Side-chain replacements in a minibinder against a DUF4087 protein

The target, a DUF4087 domain-containing protein from Alphaproteobacteria: MKGALLAMAVGLLAATSAGAAENRCGWYVNPTPGNWYLTDRDGDWWMRSQGGMEAEGFDNAPAFDEKQYVKLQPNGYGYGCACLSVDTDAANGNITRIYSGKILPLSRCRNDKALKKPE

The starting binder, 73 residues long: MKEFTYSELEAKSLEELEELLEENAKEIEKYKDDAKGEEPLYIYRFQSKLIKRVIILKAKEQGLPVYFNIKKA

In silico complex, binder last:
Amino acid sequence: MKGALLAMAVGLLAATSAGAAENRCGWYVNPTPGNWYLTDRDGDWWMRSQGGMEAEGFDNAPAFDEKQYVKLQPNGYGYGCACLSVDTDAANGNITRIYSGKILPLSRCRNDKALKKPE
Amino acid sequence: MKEFTYSELEAKSLEELEELLEENAKEIEKYKDDAKGEEPLYIYRFQSKLIKRVIILKAKEQGLPVYFNIKKA
């Protein structure tokens, strides 16, 4: 009677939400065409390089809010403050997947003592 | 000096990249003294960051050390 009552749904592999997305907040930078990175307290996290890698789900990255944006060049390119839900490759400093993100007020990043301003 | 893409930089040897980084640093110094050079200065500062990243990744693949000011990953 101590049967192997394996519920058929039990083939549940360790539900592996262990791969839960990371929430990373910091300077969200598009400095030149095709180059995108996030700078948080841990450093730079590259999302896309022209001629190089591009994070999965890059289209899920948030659009800049014109009122929360610093222009670095006359006709575009600059940075904002954002939180992104991502997967990373820490050994190479890459964001490998972007799930979502939102633009924050610039003051959130400006007032964060752990963040270096974009160059 | 021109702006390089990641793929263009990645195709270069470590020795070529180190020379390019030094050349790029000269452009930064040139524009720091030029009141009209604010946009070129930003571009060269970003290019310095990109070149350094390619050096770090390439040196790592070759098992070589890197001896410049590296941002923590």
């Amino acid at each position: 009677m101590k049967g192997a009552l394996l519920a058929m749904a039990v083939g549940l592999l360790a539900a592996t939400s262990a791969g839960a997305a990371e929430n990373r907040c910091g300077w969200y930078v598009n400095p030149t065409p095709g180059n995108w990175y996030l700078t948080d307290r841990d450093g730079d996290w590259w999302m896309r390089s022209q001629g190089g890698m591009e994070a999965e789900g890059f289209d899920n990255a948030p659009a800049f809010d014109e009122k929360q944006y610093v222009k670095l060049q006359p006709n575009g390119y600059g940075y904002g403050c954002a939180c992104l839900s991502v997967d990373t490759d820490a050994a190479n400093g890459n964001i490998t997947r972007i799930y979502s993100g939102k633009i924050l007020p610039l003051s959130r990043c400006r007032n964060d003592k752990a963040l270096k301003k974009p160059e | 000096m021109k702006e390089f893409t990641y793929s263009e930089l990645e195709a270069k040897s470590l020795e070529e990249l180190e020379e390019l980084l030094e050349e790029n640093a000269k452009e930064i110094e040139k524009y720091k003294d030029d009141a009209k050079g604010e946009e070129p200065l930003y571009i060269y500062r970003f290019q310095s960051k990109l070149i350094k990243r390619v050096i770090i990744l390439k040196a790592k693949e070759q098992g070589l050390p890197v001896y410049f000011n590296i941002k923590k990953a």

The site on the target includes strand residues Y37 and D44 to W46, loops around P31, Q50 and Q73, and a helical turn from A90 to N92. The binder meets it mainly with helix 3 and the start of helix 1. All structures and binding outcomes here come from computer prediction, and none is measured in an experiment. Each trial makes its replacements in the running best and is compared with it.

Trial 1. Binder L50, in helix 3, packs against target W46, while K72, in the tail loop, has no steady partner. What does L50D/K72Q do?

Prediction: The modelled interaction gets much weaker, with no reliable binding pose. Placing a charged aspartate against the tryptophan ring is the likelier cause, since it trades hydrophobic packing for the cost of shedding water.

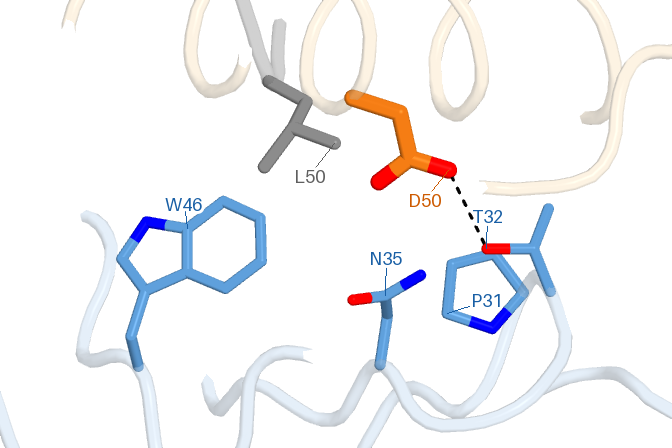
L50D near target P31, T32, N35 and W46, with the old side chain gray, the new one orange and target residues blue. In every panel, a dashed line is a polar contact in that particular model; the discussion ignores those that don't recur across predictions.

Trial 2. Binder K60, further along helix 3, hydrogen-bonds to target N92 and the A91 backbone. How does L50F/K60R fare, enlarging both this lysine and the leucine on target W46?

Prediction: It comes out behind. F50 touches target W46 and S49, but binder Y6 loses S49, so the ring may crowd its neighbors. R60 keeps the bond to target A91 and loses the one to N92.

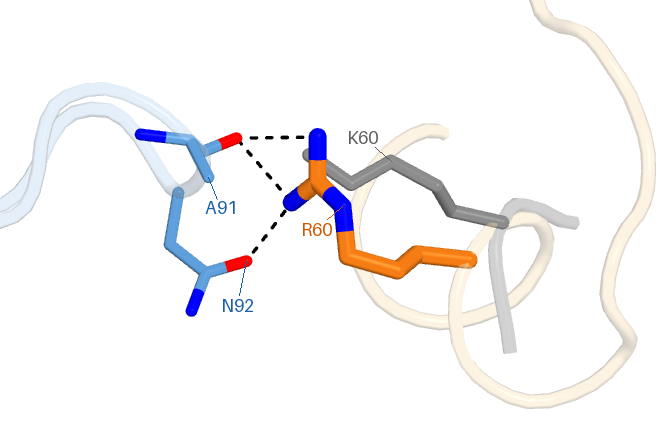
K60R beside target A91 and N92.

Trial 3. Binder F46, in helix 3, nestles among target P31, T32, N35, Y37 and W46. What follows from F46Y/K60Y, which also replaces the lysine bonded to target A91 and N92?

Prediction: Binding is greatly reduced, and the binder cannot be placed with confidence. The added hydroxyl may fit the pocket poorly, or Y60 may fail to reproduce the lysine's bonds.

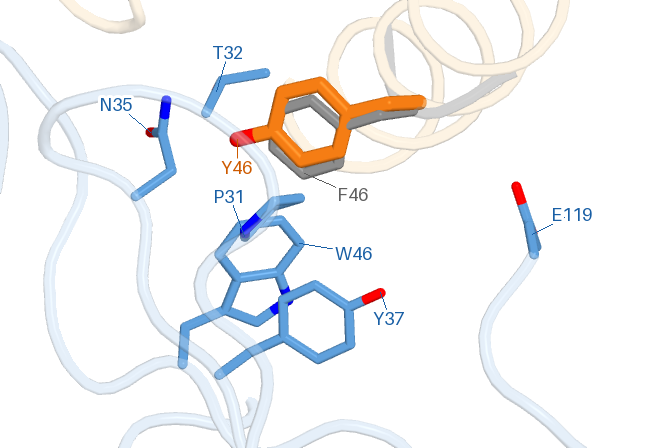
F46Y laid onto the earlier pose, among target P31, T32, N35, Y37 and W46.

Trial 4. Binder L57, also in helix 3, rests on target N92. What happens with F46H/L57R, which changes it along with the pocket phenylalanine?

Prediction: The variant is expected to be a far weaker binder and has no dependable pose. Histidine is smaller and more polar than phenylalanine, and R57 adds charge between binder R53 and K60. Either could be responsible.

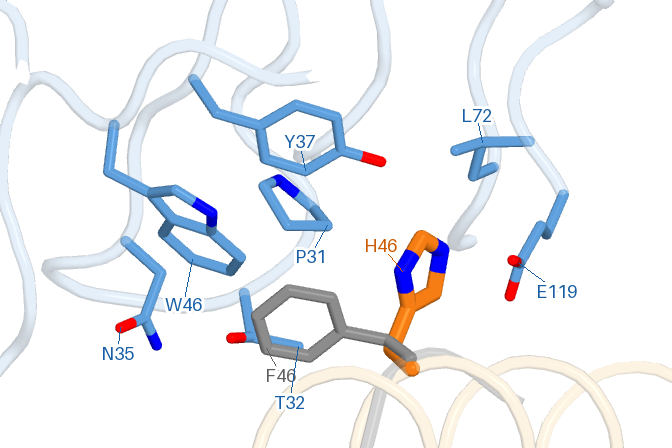
F46H laid onto the earlier pose, among target P31, T32, N35, Y37 and W46.

Trial 5. Binder Y6, in helix 1, lies against target S49, G51 and G52 and bonds backbone to backbone with Q50. R45, in helix 3, only grazes target E119. Does Y6T/R45E help?

Prediction: The pair weakens binding. T6 still bonds to the target Q50 backbone but loses the surrounding packing, and binder S7 loses target G51. A broad ring probably covers this glycine-rich loop better, though E45 may also be repelled by target E119.

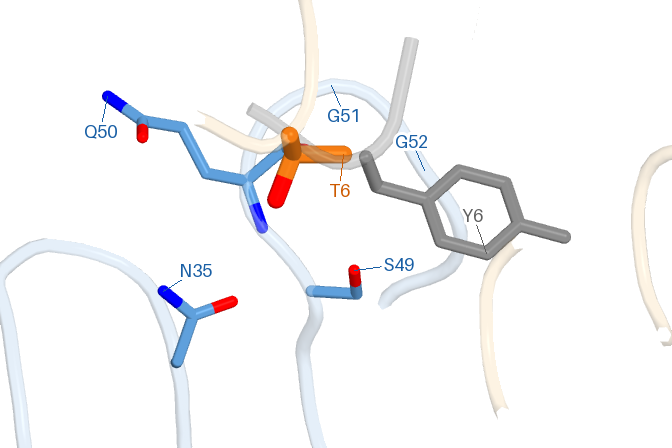
Y6T beside target S49, Q50, G51 and G52.

Trial 6. Binder T5, in the opening loop, touches target Q50, and K71, in the tail, makes no steady contact. What comes of T5N/K71R?

Prediction: The modelled interaction gets much stronger, and this becomes the running best. N5 still touches target Q50. R71 hydrogen-bonds to the backbones of target D42 and A90, pairs its own backbone with D44, and packs against G43, D44, W45 and G93. Binder I70 and K72 now reach target N92 and D42, respectively, and R53 gains a bond to the G93 backbone. Arginine's flat, donor-rich tip probably anchors the tail, although it is not tested apart from N5.

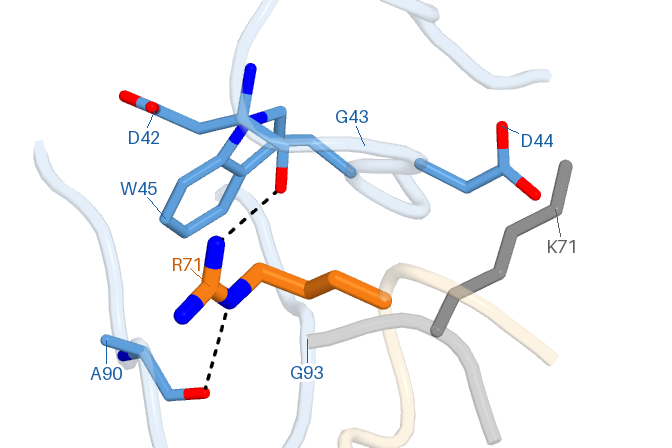
K71R with the old binder laid onto the new pose, among target D42 to W45, A90 and G93.

Trial 7. Binder R53, in helix 3, shares target W46 with L50 and hydrogen-bonds to target N94 and the backbones of N92 and G93. How does L50F/R53Q compare?

Prediction: It comes out far behind. The shorter Q53 keeps most contacts but misses target G93. F50 again reaches target S49 as binder Y6 loses it, and binder K49 leaves target W46. Crowding and shorter reach may together outweigh new bonds from binder S7 and R45.

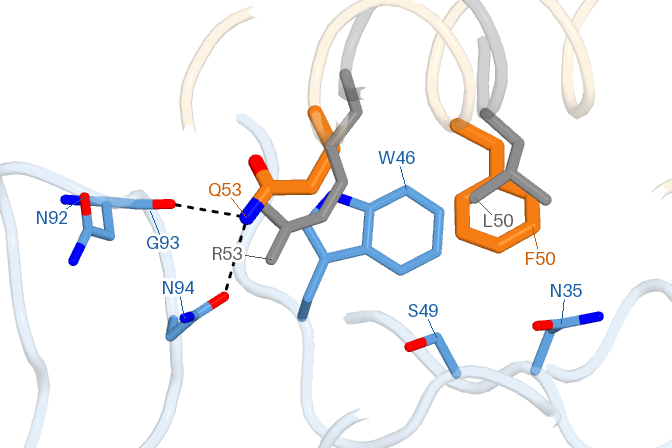
L50F/R53Q near target W46, S49, N92, G93 and N94.

Trial 8. Binder K49, in helix 3, lies on target Y37 and W46 and forms a salt bridge with D44. What is the effect of F46N/K49L, which also changes the pocket ring?

Prediction: Binding is sharply reduced, leaving no trustworthy pose. Asparagine offers little hydrophobic surface and leucine cannot form a salt bridge, so both plausibly contribute.

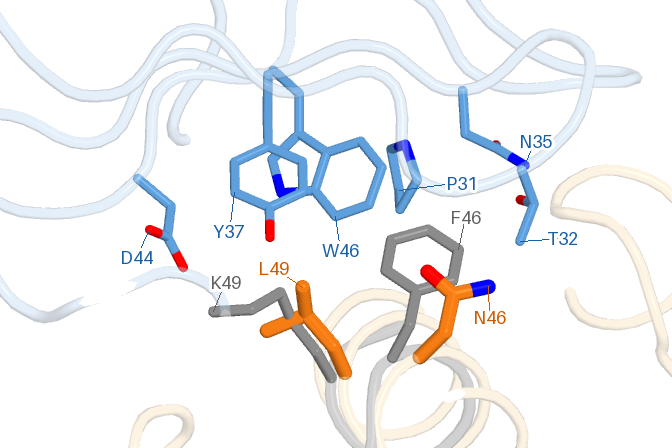
F46N/K49L laid onto the earlier pose, near target P31, Y37, D44 and W46.

Trial 9. F46L/R71I puts aliphatic side chains in the pocket by target Y37 and at the tail contact with target D42 and A90. What results?

Prediction: A much weaker binder is expected, again without a settled pose. Leucine lacks the flat aromatic face, and isoleucine's side chain cannot donate hydrogen bonds. Their separate costs are unknown.

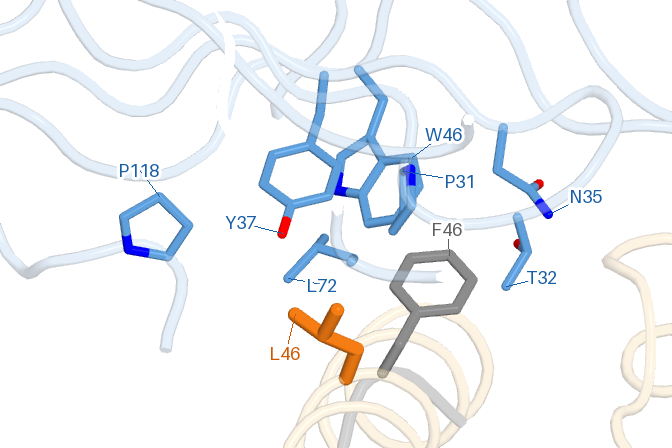
F46L among target P31, T32, N35, Y37 and W46.

Trial 10. What about N5S/F46W, shrinking the residue on target Q50 and enlarging the ring in the pocket?

Prediction: Binding is much reduced. Yet S5 still touches target Q50, and the new tryptophan occupies the pocket and hydrogen-bonds to target T32, as does binder E3. The contacts do not explain the loss.

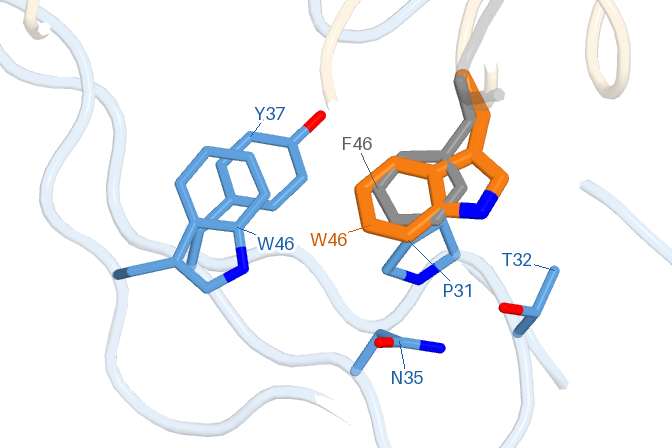
F46W among target P31, T32, N35, Y37 and W46.

Trial 11. Y6Q/K60Q places glutamine where tyrosine covers the target's S49 to G52 loop and where lysine bonds to target A91 and N92. How does it do?

Prediction: The modelled interaction gets far weaker. Q6 keeps the backbone bond to target Q50 and adds a bond to S49, but loses G51. Q60 loses target N92, and binder R53 loses its bond to G93. Both ends of the interface seem to loosen.

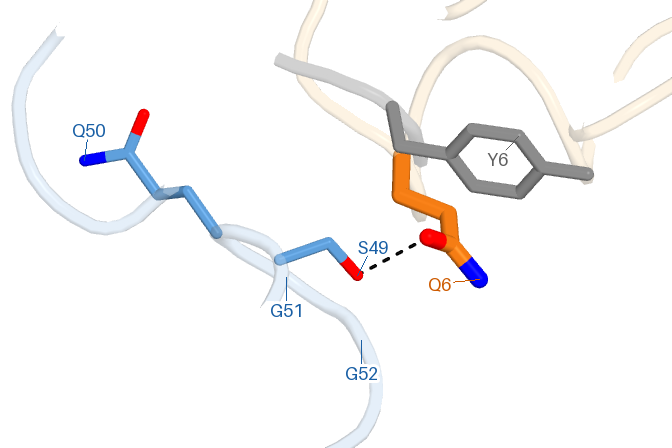
Y6Q beside target S49, Q50, G51 and G52.

Trial 12. Binder I70, in the tail, packs on target N92, which also bonds to binder K60. What does the chemically conservative K60R/I70L do?

Prediction: It weakens binding greatly. R60 retains only target A91, L70 has no steady partner, and binder R53 and K72 lose target G93 and D42, respectively. Shape, beyond charge or hydrophobicity, appears to matter around target N92.

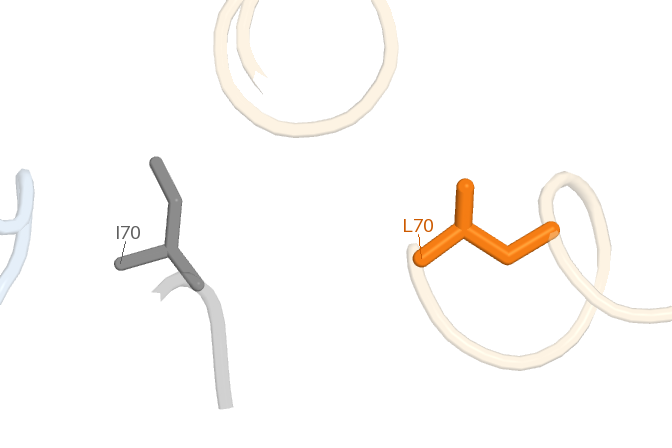
I70L with the old binder laid onto the new pose, and no target residue close enough to be drawn.

Trial 13. R53N/R71Y replaces the arginines that bond to the target backbone at N92 and G93 and at D42 and A90. What is the outcome?

Prediction: The variant falls far behind, and its placement is uncertain. Asparagine probably lacks the reach, and tyrosine the array of donors, to maintain these bonds.

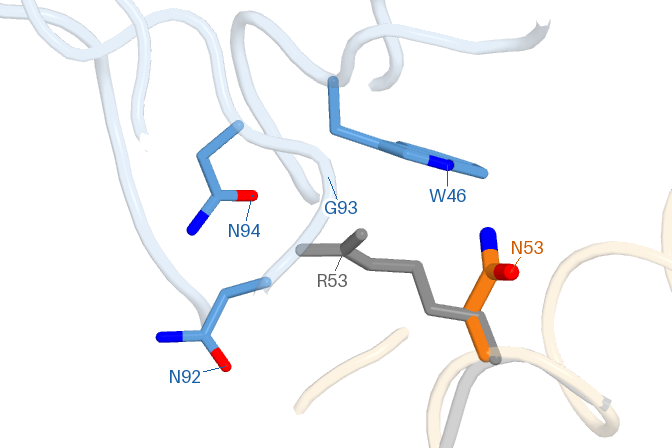
R53N laid onto the earlier pose, near target W46, N92, G93 and N94.

Trial 14. How does K60F/R71H fare, with rings replacing the lysine on target A91 and N92 and the arginine on target D42 and A90?

Prediction: Binding is reduced. F60 makes no steady contact. H71 bonds to the backbones of target D44 and A90 and packs on G43 and W45, but misses D42. Histidine may partly substitute for arginine here.

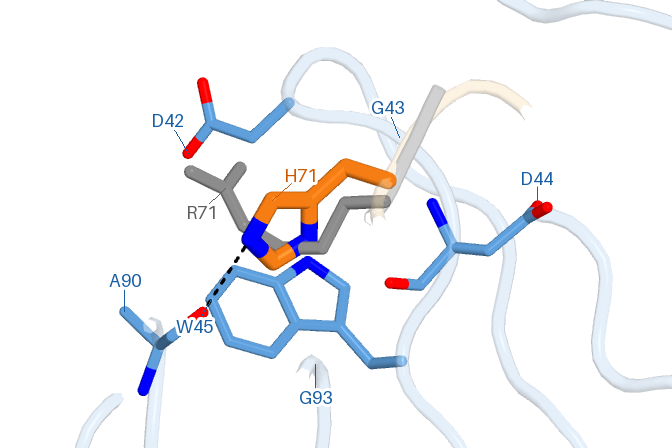
R71H among target D42 to W45, A90 and G93.

Trial 15. Binder Y42, in helix 3, packs on target L72 and Q73, and K49 pairs with target D44. What happens with Y42K/K49R?

Prediction: The modelled interaction gets much weaker, and no convincing pose emerges. Arginine preserves the charge at 49, so the lost ring at 42 is a plausible cause, but the bulkier R49 may also fit badly.

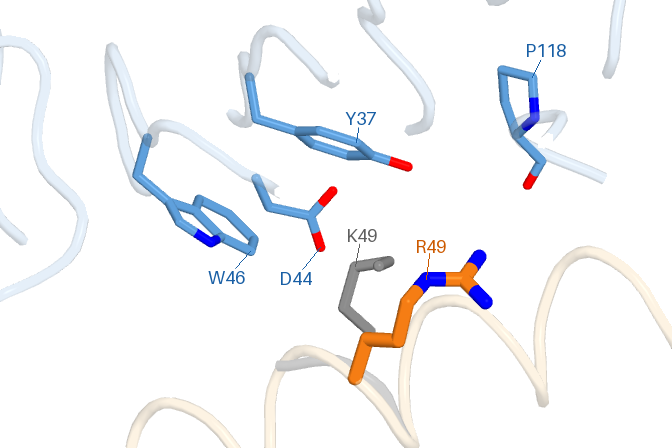
K49R laid onto the earlier pose, beside target Y37, D44 and W46.

Trial 16. Binder F4, in the opening loop, has no steady partner, and I43, in helix 3, just brushes target Q73. What does F4D/I43L bring?

Prediction: Binding is improved, and both replacements are kept. D4 packs on and hydrogen-bonds to target T32, with a further, backbone-mediated bond to N35. L43 lightly touches target P31, T32 and Q73. A small hydrogen-bond acceptor probably suits this polar rim, though L43 may share the credit.

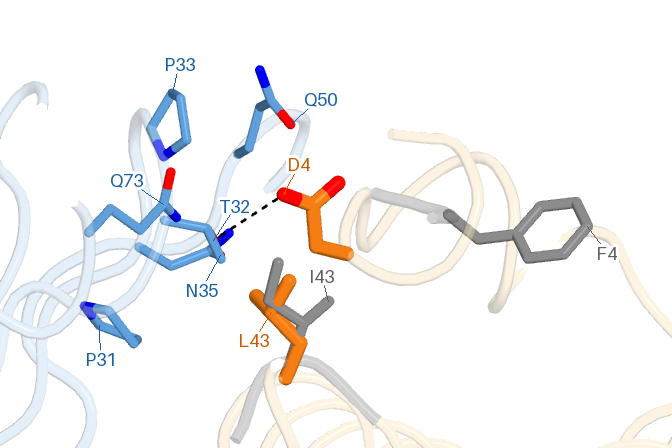
F4D/I43L near target P31, T32, N35 and Q73.

The best design overall carries F4D/T5N/I43L/K71R. It has a confidently modelled interface and is expected to be a far stronger binder than the starting design.

Its sequence: MKEDNYSELEAKSLEELEELLEENAKEIEKYKDDAKGEEPLYLYRFQSKLIKRVIILKAKEQGLPVYFNIRKA

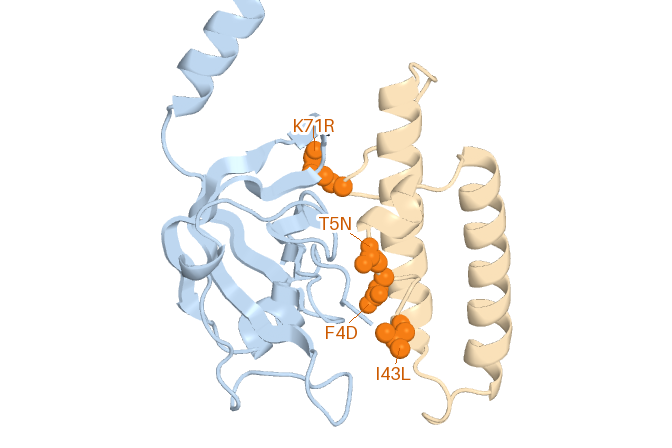
The final complex, with the target pale blue, the binder pale orange and side chains that differ from the start as orange spheres.

What does this target want from a binder? Since every trial changes a pair of residues, single-position preferences are inferences. At the center, the predictions favor binder F46 in the pocket by target P31, Y37 and W46, L50 against target W46, and K49 paired with target D44. Around the target's A90 to N94 stretch, they favor long, positively charged donors at binder R53, K60 and R71, supported by hydrophobic L57 and I70. At the edges, they favor binder Y6 on the target's Q50 loop, Y42 on target L72 and Q73, and a small acceptor, D4, by target T32.

The predictions argue against polar, aliphatic or larger residues at binder position 46, a negative charge or a ring at 50, shorter side chains at 53, and removing the rings at 6 and 42. Even lysine to arginine at 49 or 60 appears only in designs that come out behind, so the predictions favor leaving this core intact and adding hydrogen bonds from the binder's terminal loops.